The target was hybrid signal transduction histidine kinase I.

Target sequence: MVKILLVEDNEMNRDMLQRRLSRKGYEVSIAVDGAKGVELAHSLMPDLILMDMSLPVMDGWEATRQIKADAKTGGIPVIALTAHAMAGDREKCLKAGCDDYDTKPVEFPRLLEKIELCLNKAPAP

Starting antibody Fv, with heavy (HC) and light (LC) chains each numbered sequentially: VH: QVQLQESGPGLVKPSQTLSLTCSFSGFPNRYRKNVIGWIRQPSGKGLEWLAHIDDDGDTAYNPSLKSRLTISKDTSKNQVSLKITSVTAADTAVYFCARKLKVSTSLISWGQGTLVTVSS VL: DIQMTQSTSSLSASVGDRVTITCRASQSIDGSLNWYQQKPGKAVKLLIYWAKNLYSGVPSRFSGSGSGTDYTLTISSLQQEDFATYFCQQYEDNIFTFGQGTKLEIK

The predicted pose of the binder on its target:
């Protein structure tokens, strides 16, 4: 089945998203910080990563850069979850190599469409 | 790559049944739940959704036309078909098939359309 | 049933112009509003999904905005290839509803 790695430190957000994604037929794995997110990207090789950018230990922007720079994991689509829809979020996404971004609090139907569109498009060269 | 191609009769007489076929290929194998739908456009007018069918065979129909529409699929041929009964000149249009992902709201891939004219 | 209205059926503009195309829903919707580009003899293309989100491969001069009942598509600096018909689409409860389209023509 489609495997999603959710990198999120807030327990309530994790539980809500995991439940909703599982009901849609995704297999969801959890990382609670950026460093664990990078580790599990390697070991699980998920089909898509939802990366909260405001994480303890290693932030999500740095975690994304590491995932994208590694030959094994660099093809995995990453959707950034940001706290604010601010000017510059698109540029940060491009610099880190994100495939898309969305804002918190999450509107699940919109996020679900972004997930499906990322999974549908061809990998970047 | 994703491809959708409509085929139809070109010309149909009033009161007959119009049959259309959408042939498709190239769907990414990460997606198991696709929806194929039919949309039509009379000359110089807007788009009207007709029906759609998903990979599980679940269907939906435009309520205003439901009594005249039948959508079906042939999984072995990668085809989706639409029948419209008792056609009139009002059914003259370009007919498109289009694809959405089951859980999404947008039509991400469209065919080029096929013209059907209803004329005596 | 929700109806989508594009009050302008035809709009004339020049290359370089900023163009805004509007779409109104008959009742408030949740932002599940999509924009498409149609050119003669070509497959219809998705431009914007969920009111504001640029579809992959679509030029950044396209943007969408709006909420509730009122939605807009904006082309910030019109190019030669942008002359086409644009329509909005809403999806709710397994029903697709389209606006009637706005044809963008060379002035």
């Amino acid at each position: 089945m489609v495997k999603i790695l959710l990198v999120e430190d807030n327990e309530m957000n994790r539980d809500m998203l995991q439940r909703r994604l599982s009901r849609k037929g995704y297999e969801v794995s959890i990382a609670v910080d950026g460093a664990k997110g990078v580790e599990l990207a390697h070991s699980l090789m998920p089909d898509l990563i939802l990366m909260d950018m405001s994480l303890p230990v290693m932030d999500g922007w740095e975690a994304t850069r590491q995932i994208k720079a590694d030959a094994k994991t660099g093809g995995i689509p990453v959707i950034a979850l940001t706290a604010h829809a601010m000017a510059g979020d698109r540029e940060k996404c491009l610099k880190a190599g994100c495939d898309d971004y969305d804002t918190k609090p999450v509107e699940f139907p919109r996020l679900l469409e972004k997930i499906e569109l990322c999974l549908n498009k061809a990998p970047a060269p | 790559q994703v491809q959708l191609q409509e085929s139809g009769p070109g010309l149909v007489k009033p009161s007959q049944t119009l049959s259309l076929t959408c042939s498709f290929s190239g769907f990414p194998n990460r997606y198991r739940k696709n929806v194929i739908g039919w949309i039509r456009q009379p000359s110089g007018k807007g788009l009207e959704w007709l029906a759609h069918i998903d990979d599980d065979g679940d269907t939906a129909y435009n309520p205003s036309l439901k009594s005249r529409l039948t959508i079906s699929k042939d999984t072995s041929k990668n085809q989706v078909s639409l029948k419209i009964t008792s056609v009139t000149a009002a059914d003259t249009a370009v007919y498109f098939c289009a694809r959405k992902l089951k859980v999404s709201t947008s039509l991400i891939s469209w065919g080029q359309g096929t013209l059907v004219t209803v004329s005596s | 049933d929700i109806q989508m209205t594009q009050s302008t059926s035809s709009l004339s503009a020049s290359v370089g112009d900023r163009v805004t195309i509007t779409c109104r829903a008959s009742q408030s919707i949740d932002g599940s509003l999509n924009w498409y580009q149609q050119k003669p003899g070509k497959a219809v293309k998705l431009l914007i999904y969920w009111a504001k989100n640029l579809y992959s491969g679509v030029p950044s001069r396209f943007s969408g905005s709006g909420s509730g009942t009122d939605y807009t598509l904006t082309i910030s600096s019109l190019q030669q290839e942008d002359f086409a018909t644009y329509f909005c689409q809403q999806y709710e409860d397994n029903i697709f509803t389209f606006g009637q389209g706005t044809k963008l023509e060379i002035k």

Every structure and binding outcome described here was computed, and none was measured.

## Design 1: HC position 32

HC arginine 32 was changed to leucine. Owing to this swap, the predicted complex strengthened greatly. The arginine, in CDR-H1, had made no consistent contact, whereas the leucine lay against target Leu119 and Asn120. The pose also shifted: HC Asn29 gained a hydrogen bond to the backbone of target Leu119, and HC Tyr31 lost its contact with that residue. A nonpolar side chain probably suited the leucine opposite better than a charged one. The swap was kept.

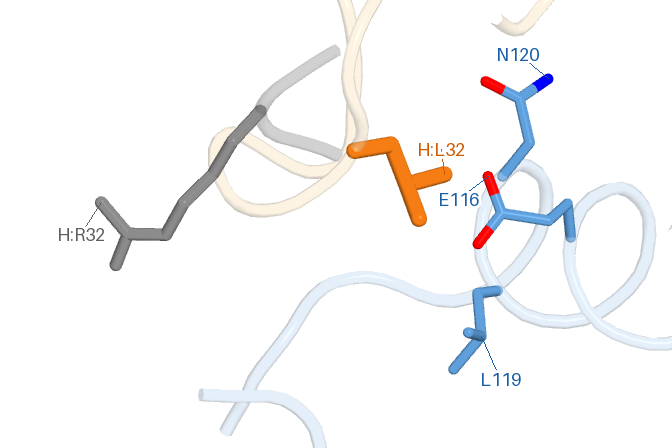
HC arginine 32 (gray) to leucine (orange), with target Glu116, Leu119 and Asn120 in blue and the old binder laid onto the new pose. The close-ups each come from a single predicted structure, whose polar contacts are dashed; a bond that most other predictions lack is treated as absent in the text.

## Design 2: HC position 31

The variant taking HC tyrosine 31 to lysine was predicted to perform better against the target than the best design so far. In the shifted pose, this CDR-H1 tyrosine had only grazed target Met1 and Val2. The lysine rested against target Val2 and Asp47 and formed a salt bridge with the aspartate. Trading a marginal contact for a charge pair likely explained the gain, and the lysine was carried forward with HC Leu32.

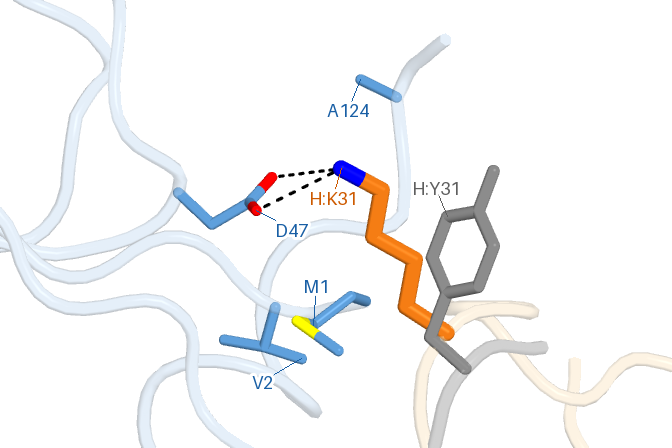
HC tyrosine 31 to lysine, with target Met1, Val2, Asp47 and Ala124.

## Design 3: LC position 49

A swap of LC tyrosine 49 to glutamate was compared with the best design so far, and its computed binding was far worse. This framework tyrosine had hydrogen-bonded to target Asp100 and Lys114 while fitting against Glu113, Lys114 and Leu117. With glutamate, the antibody could not be placed reliably. Losing the ring and putting negative charge near the target's acidic side chains were plausible causes. The tyrosine stayed.

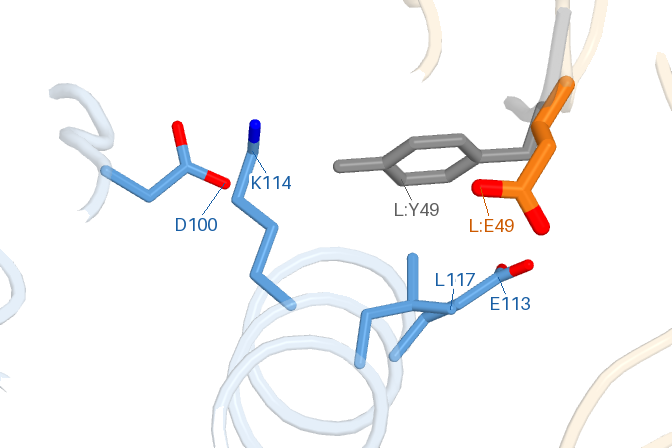
LC tyrosine 49 to glutamate, with target Asp100, Glu113, Lys114 and Leu117.

## Design 4: HC position 101

The point to note about HC leucine 101 to isoleucine was that it weakened the modelled interaction. The leucine, in CDR-H3, had touched target Glu116, Leu117 and Asn120, but the isoleucine no longer reached Leu117. Both residues are hydrophobic and equal in size, so branching closer to the backbone probably spoiled the fit. The leucine was retained.

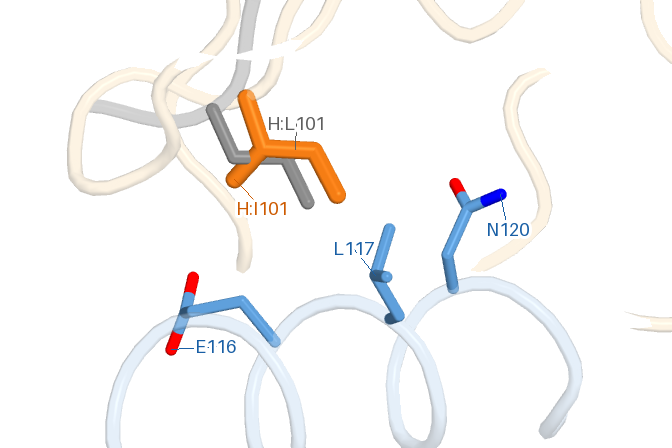
HC leucine 101 to isoleucine, with target Glu116, Leu117 and Asn120.

## Design 5: HC position 103

Once HC valine 103 was changed to phenylalanine, the antibody became a tighter binder in the prediction. The valine, in CDR-H3, had met only target Glu116, while the larger ring also reached Lys24 and Leu112. The backbone at HC positions 102, 103 and 104 gained hydrogen bonds to target Glu116, and HC Leu32 came against that residue too. The ring appeared to cover more nonpolar surface and settle the loop around the glutamate. This swap joined the two already kept.

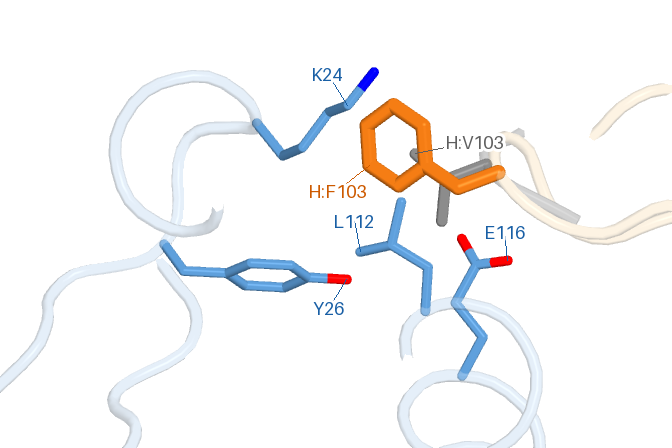
HC valine 103 to phenylalanine, with target Lys24, Tyr26, Leu112 and Glu116.

## Design 6: HC position 104

With HC serine 104 changed to proline, computed affinity declined sharply relative to the best design so far. The serine had touched target Glu113 and hydrogen-bonded to Glu116 through both backbone and side chain. Proline touched both glutamates but bonded to neither. HC Lys102 also lost its backbone bond to target Glu116, while HC Leu32 and Leu101 lost contact with target Glu116 and Leu117, respectively. These wider losses suggested that the rigid ring distorted CDR-H3, and the swap was dropped.

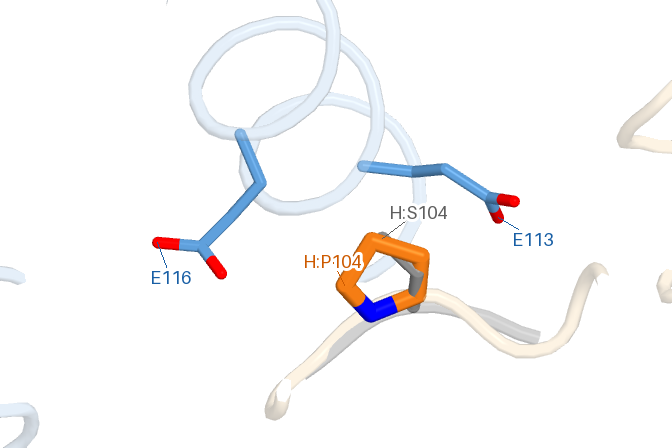
HC serine 104 to proline, with target Glu113 and Glu116.

## Design 7: LC position 30

After a swap of LC aspartate 30 to serine, the predicted complex stayed about as strong as before. Either residue at this CDR-L1 position merely brushed target Glu107. Removing a negative charge near a glutamate can relieve repulsion, but this contact was probably too peripheral to matter. The aspartate remained.

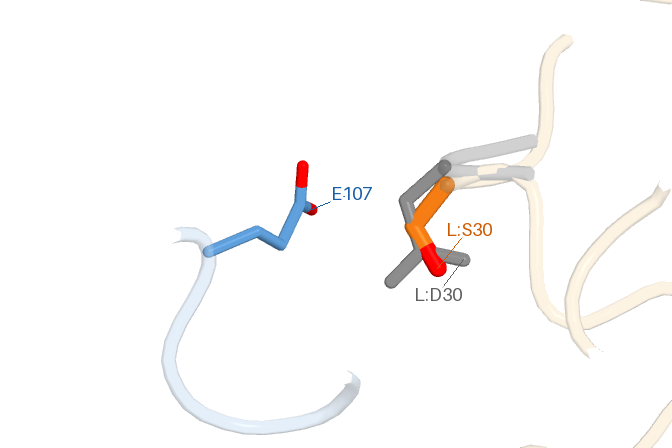
LC aspartate 30 to serine, with target Glu107.

## Design 8: HC position 105

The variant taking HC threonine 105 to asparagine was predicted to perform on par with the best design so far. The threonine, in CDR-H3, had hydrogen-bonded to target Glu113 through its backbone and side chain. Asparagine preserved only the backbone bond, which suggested that the hydroxyl added little. The swap was not kept.

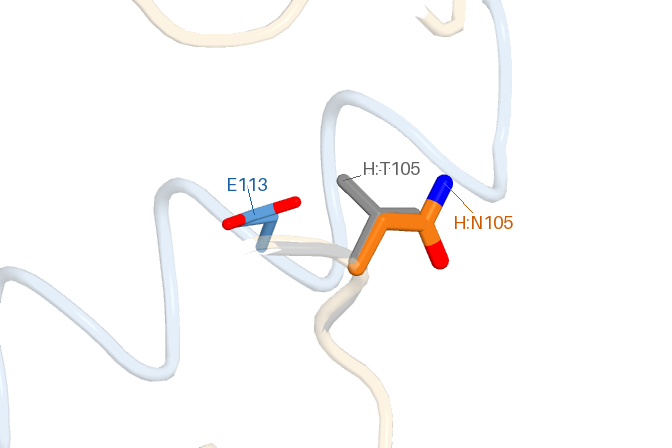
HC threonine 105 to asparagine, with target Glu113.

## Design 9: LC position 56

A swap of LC serine 56 to valine was set against the best design so far, and its modelled binding was judged equivalent. The serine, in CDR-L2, had made glancing contact with target Lys121, and the valine found no lasting partner. The added hydrophobic surface apparently had nothing to cover, and the serine stayed.

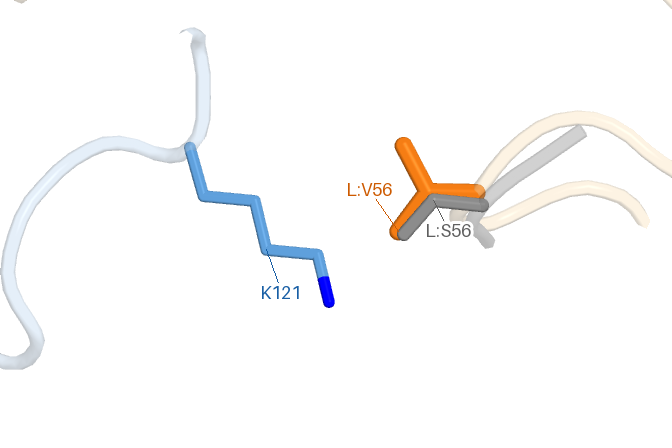
LC serine 56 to valine, with target Lys121.

## Design 10: HC position 104

Changing HC serine 104 to alanine left the predicted strength of the interaction essentially alone. Alanine still sat against target Glu113, although the position's hydrogen bonds to Glu116 disappeared, as did the contact between HC Leu32 and that glutamate. Those bonds thus seemed dispensable, making loop distortion the likelier cause of the proline result. The serine was retained.

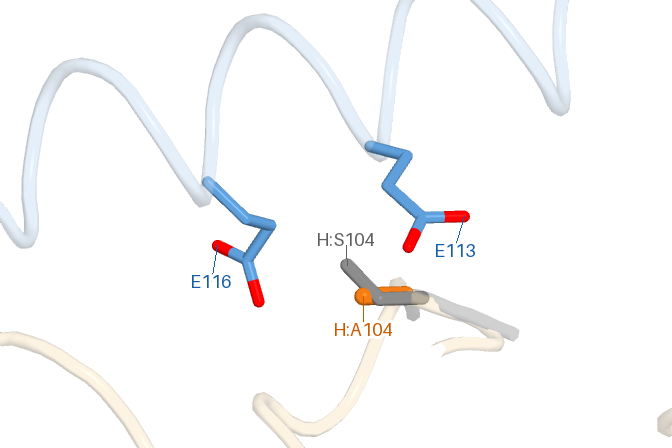
HC serine 104 to alanine, with target Glu113 and Glu116.

## Design 11: HC position 104

When HC serine 104 was changed to arginine, affinity in silico fell far below that of the best design so far. The serine had fitted beside target Glu113 and Glu116, where a positive charge might seem welcome, yet arginine yielded no dependable model whose contacts could be read. Together with the alanine and proline results, this suggested a tight site needing a small residue that leaves the backbone undistorted. The swap was discarded.

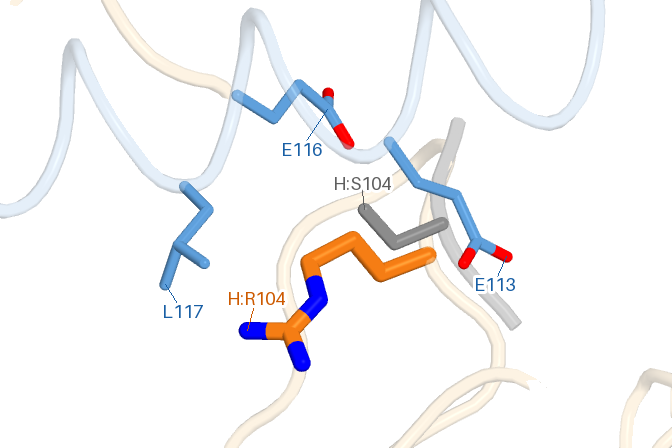
HC serine 104 to arginine, with target Glu113, Glu116 and Leu117.

## Design 12: LC position 91

With LC tyrosine 91 changed to glycine, the modelled complex held about as well as before. Neither residue at this CDR-L3 position engaged the target consistently, which probably explained why a whole ring could go. HC Thr105 lost its side-chain hydrogen bond to target Glu113, again without evident cost. The tyrosine remained.

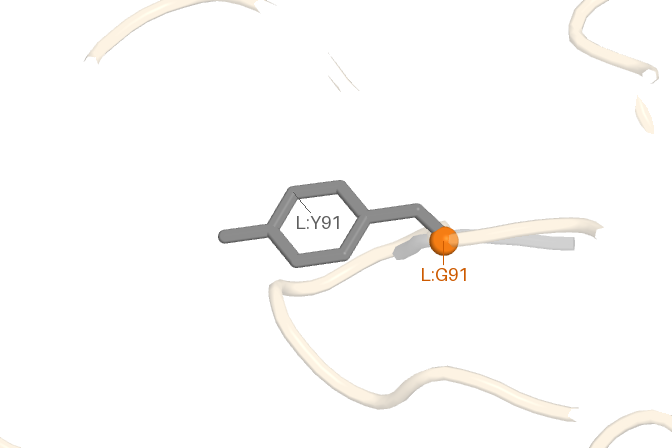
LC tyrosine 91 to glycine, with no target residue near enough to be drawn.

## Design 13: HC position 32

The variant taking HC leucine 32 to aspartate performed worse in the prediction than the best design so far. The leucine had spanned target Glu116, Leu119 and Asn120, whereas aspartate reached only Asn120. Like the original arginine, it probably offered charge where nonpolar surface fitted better, and target Glu116 may also have repelled it. The leucine stayed.

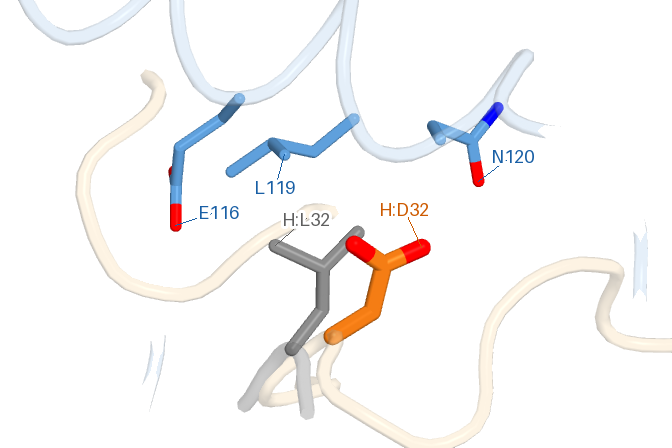
HC leucine 32 to aspartate, with target Glu116, Leu119 and Asn120.

## Design 14: HC position 28

A swap of HC proline 28 to phenylalanine was weighed against the best design so far, and its computed binding was comparable. The proline, in CDR-H1, had leaned on target Asn120, while the phenylalanine made no persistent contact. The proline's contact therefore seemed minor, and the swap was not carried forward.

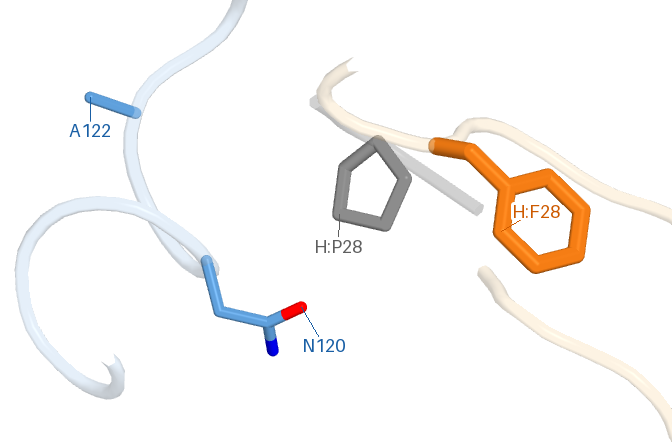
HC proline 28 to phenylalanine, with target Asn120 and Ala122.

## Design 15: HC position 102

The notable thing about HC lysine 102 to tyrosine was that it left the predicted interaction much as it was. Both residues hydrogen-bonded to target Glu116 through the CDR-H3 backbone, which probably explained why such different side chains served equally well. The lysine was retained.

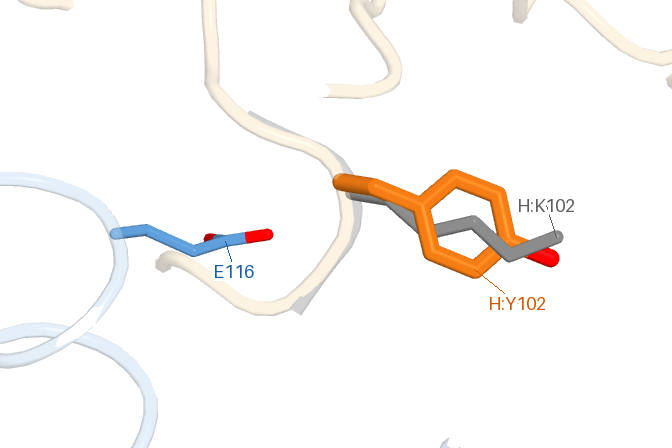
HC lysine 102 to tyrosine, with target Glu116.

## Design 16: HC position 99

Once HC arginine 99 was changed to asparagine, the antibody was predicted to bind neither more tightly nor more weakly. The arginine, in CDR-H3, had hydrogen-bonded to target Asn120. The shorter asparagine made no stable contact, and HC Leu32 lost touch with target Glu116. The contacts did not explain why these losses were tolerated. The arginine stayed.

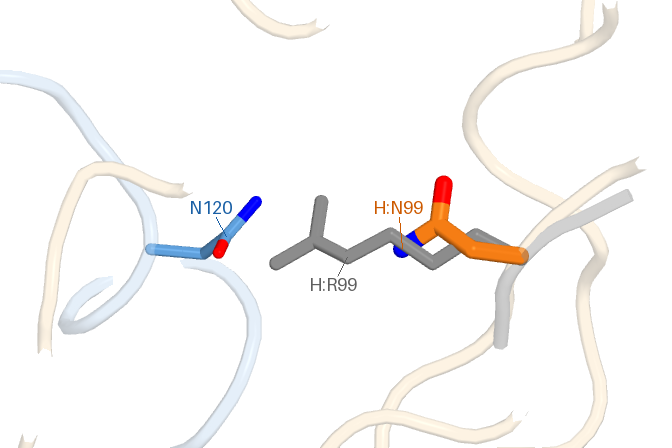
HC arginine 99 to asparagine, with target Asn120.

## Design 17: HC position 102

For HC lysine 102 to glutamine, computed affinity was on par with the best design so far. The backbone hydrogen bond to target Glu116 persisted, although HC Leu32 no longer touched that residue. As with tyrosine, the positive charge appeared unnecessary, and the swap was not kept.

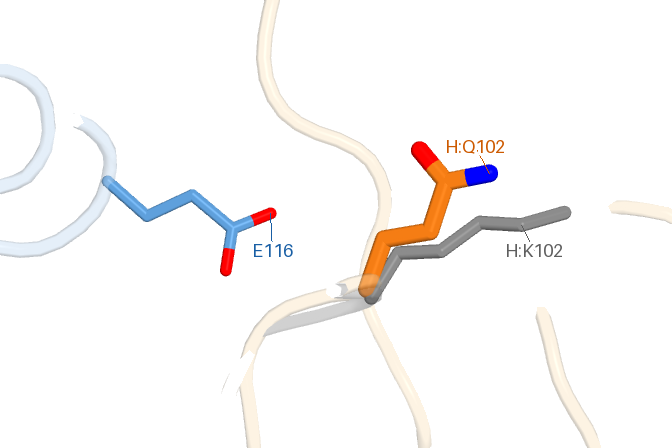
HC lysine 102 to glutamine, with target Glu116.

## What the predictions favored

The best design overall was design 5, which combined HC arginine 32 to leucine, tyrosine 31 to lysine and valine 103 to phenylalanine. Its interface was modelled with confidence, and its predicted binding was far better than that of the start.

Final sequence: VH: QVQLQESGPGLVKPSQTLSLTCSFSGFPNRKLKNVIGWIRQPSGKGLEWLAHIDDDGDTAYNPSLKSRLTISKDTSKNQVSLKITSVTAADTAVYFCARKLKFSTSLISWGQGTLVTVSS VL: DIQMTQSTSSLSASVGDRVTITCRASQSIDGSLNWYQQKPGKAVKLLIYWAKNLYSGVPSRFSGSGSGTDYTLTISSLQQEDFATYFCQQYEDNIFTFGQGTKLEIK

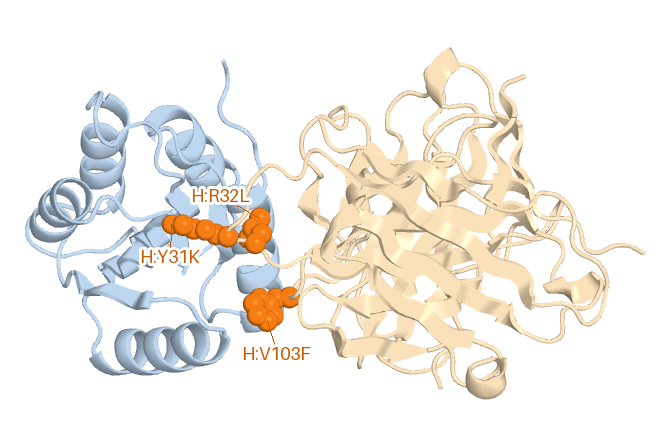
The whole final complex, with the target pale blue, the binder pale orange and side chains that differ from the start as orange spheres.

The predictions favored a binder that covered the target's helical surface from Pro109 to Asn120 with well-fitted nonpolar side chains: leucine at HC 32 and HC 101, and a large aromatic ring at HC 103. They also favored lysine at HC 31, opposite target Asp47, and a small residue such as serine or alanine at HC 104, where the CDR-H3 backbone ran beside target Glu113 and Glu116. Tyrosine was preferred at LC 49, where it supplied both a ring and hydrogen bonds. HC Ser106, LC Trp50 and LC Asn53 also bonded to this helical surface but were never varied.

The predictions disfavored charged residues at HC 32, isoleucine's early branch at HC 101, proline or bulky arginine at HC 104, and glutamate at LC 49. The swaps tried at HC 28, 99, 102 and 105 and at LC 30, 56 and 91 made little difference individually, so those side chains appeared to offer the most freedom.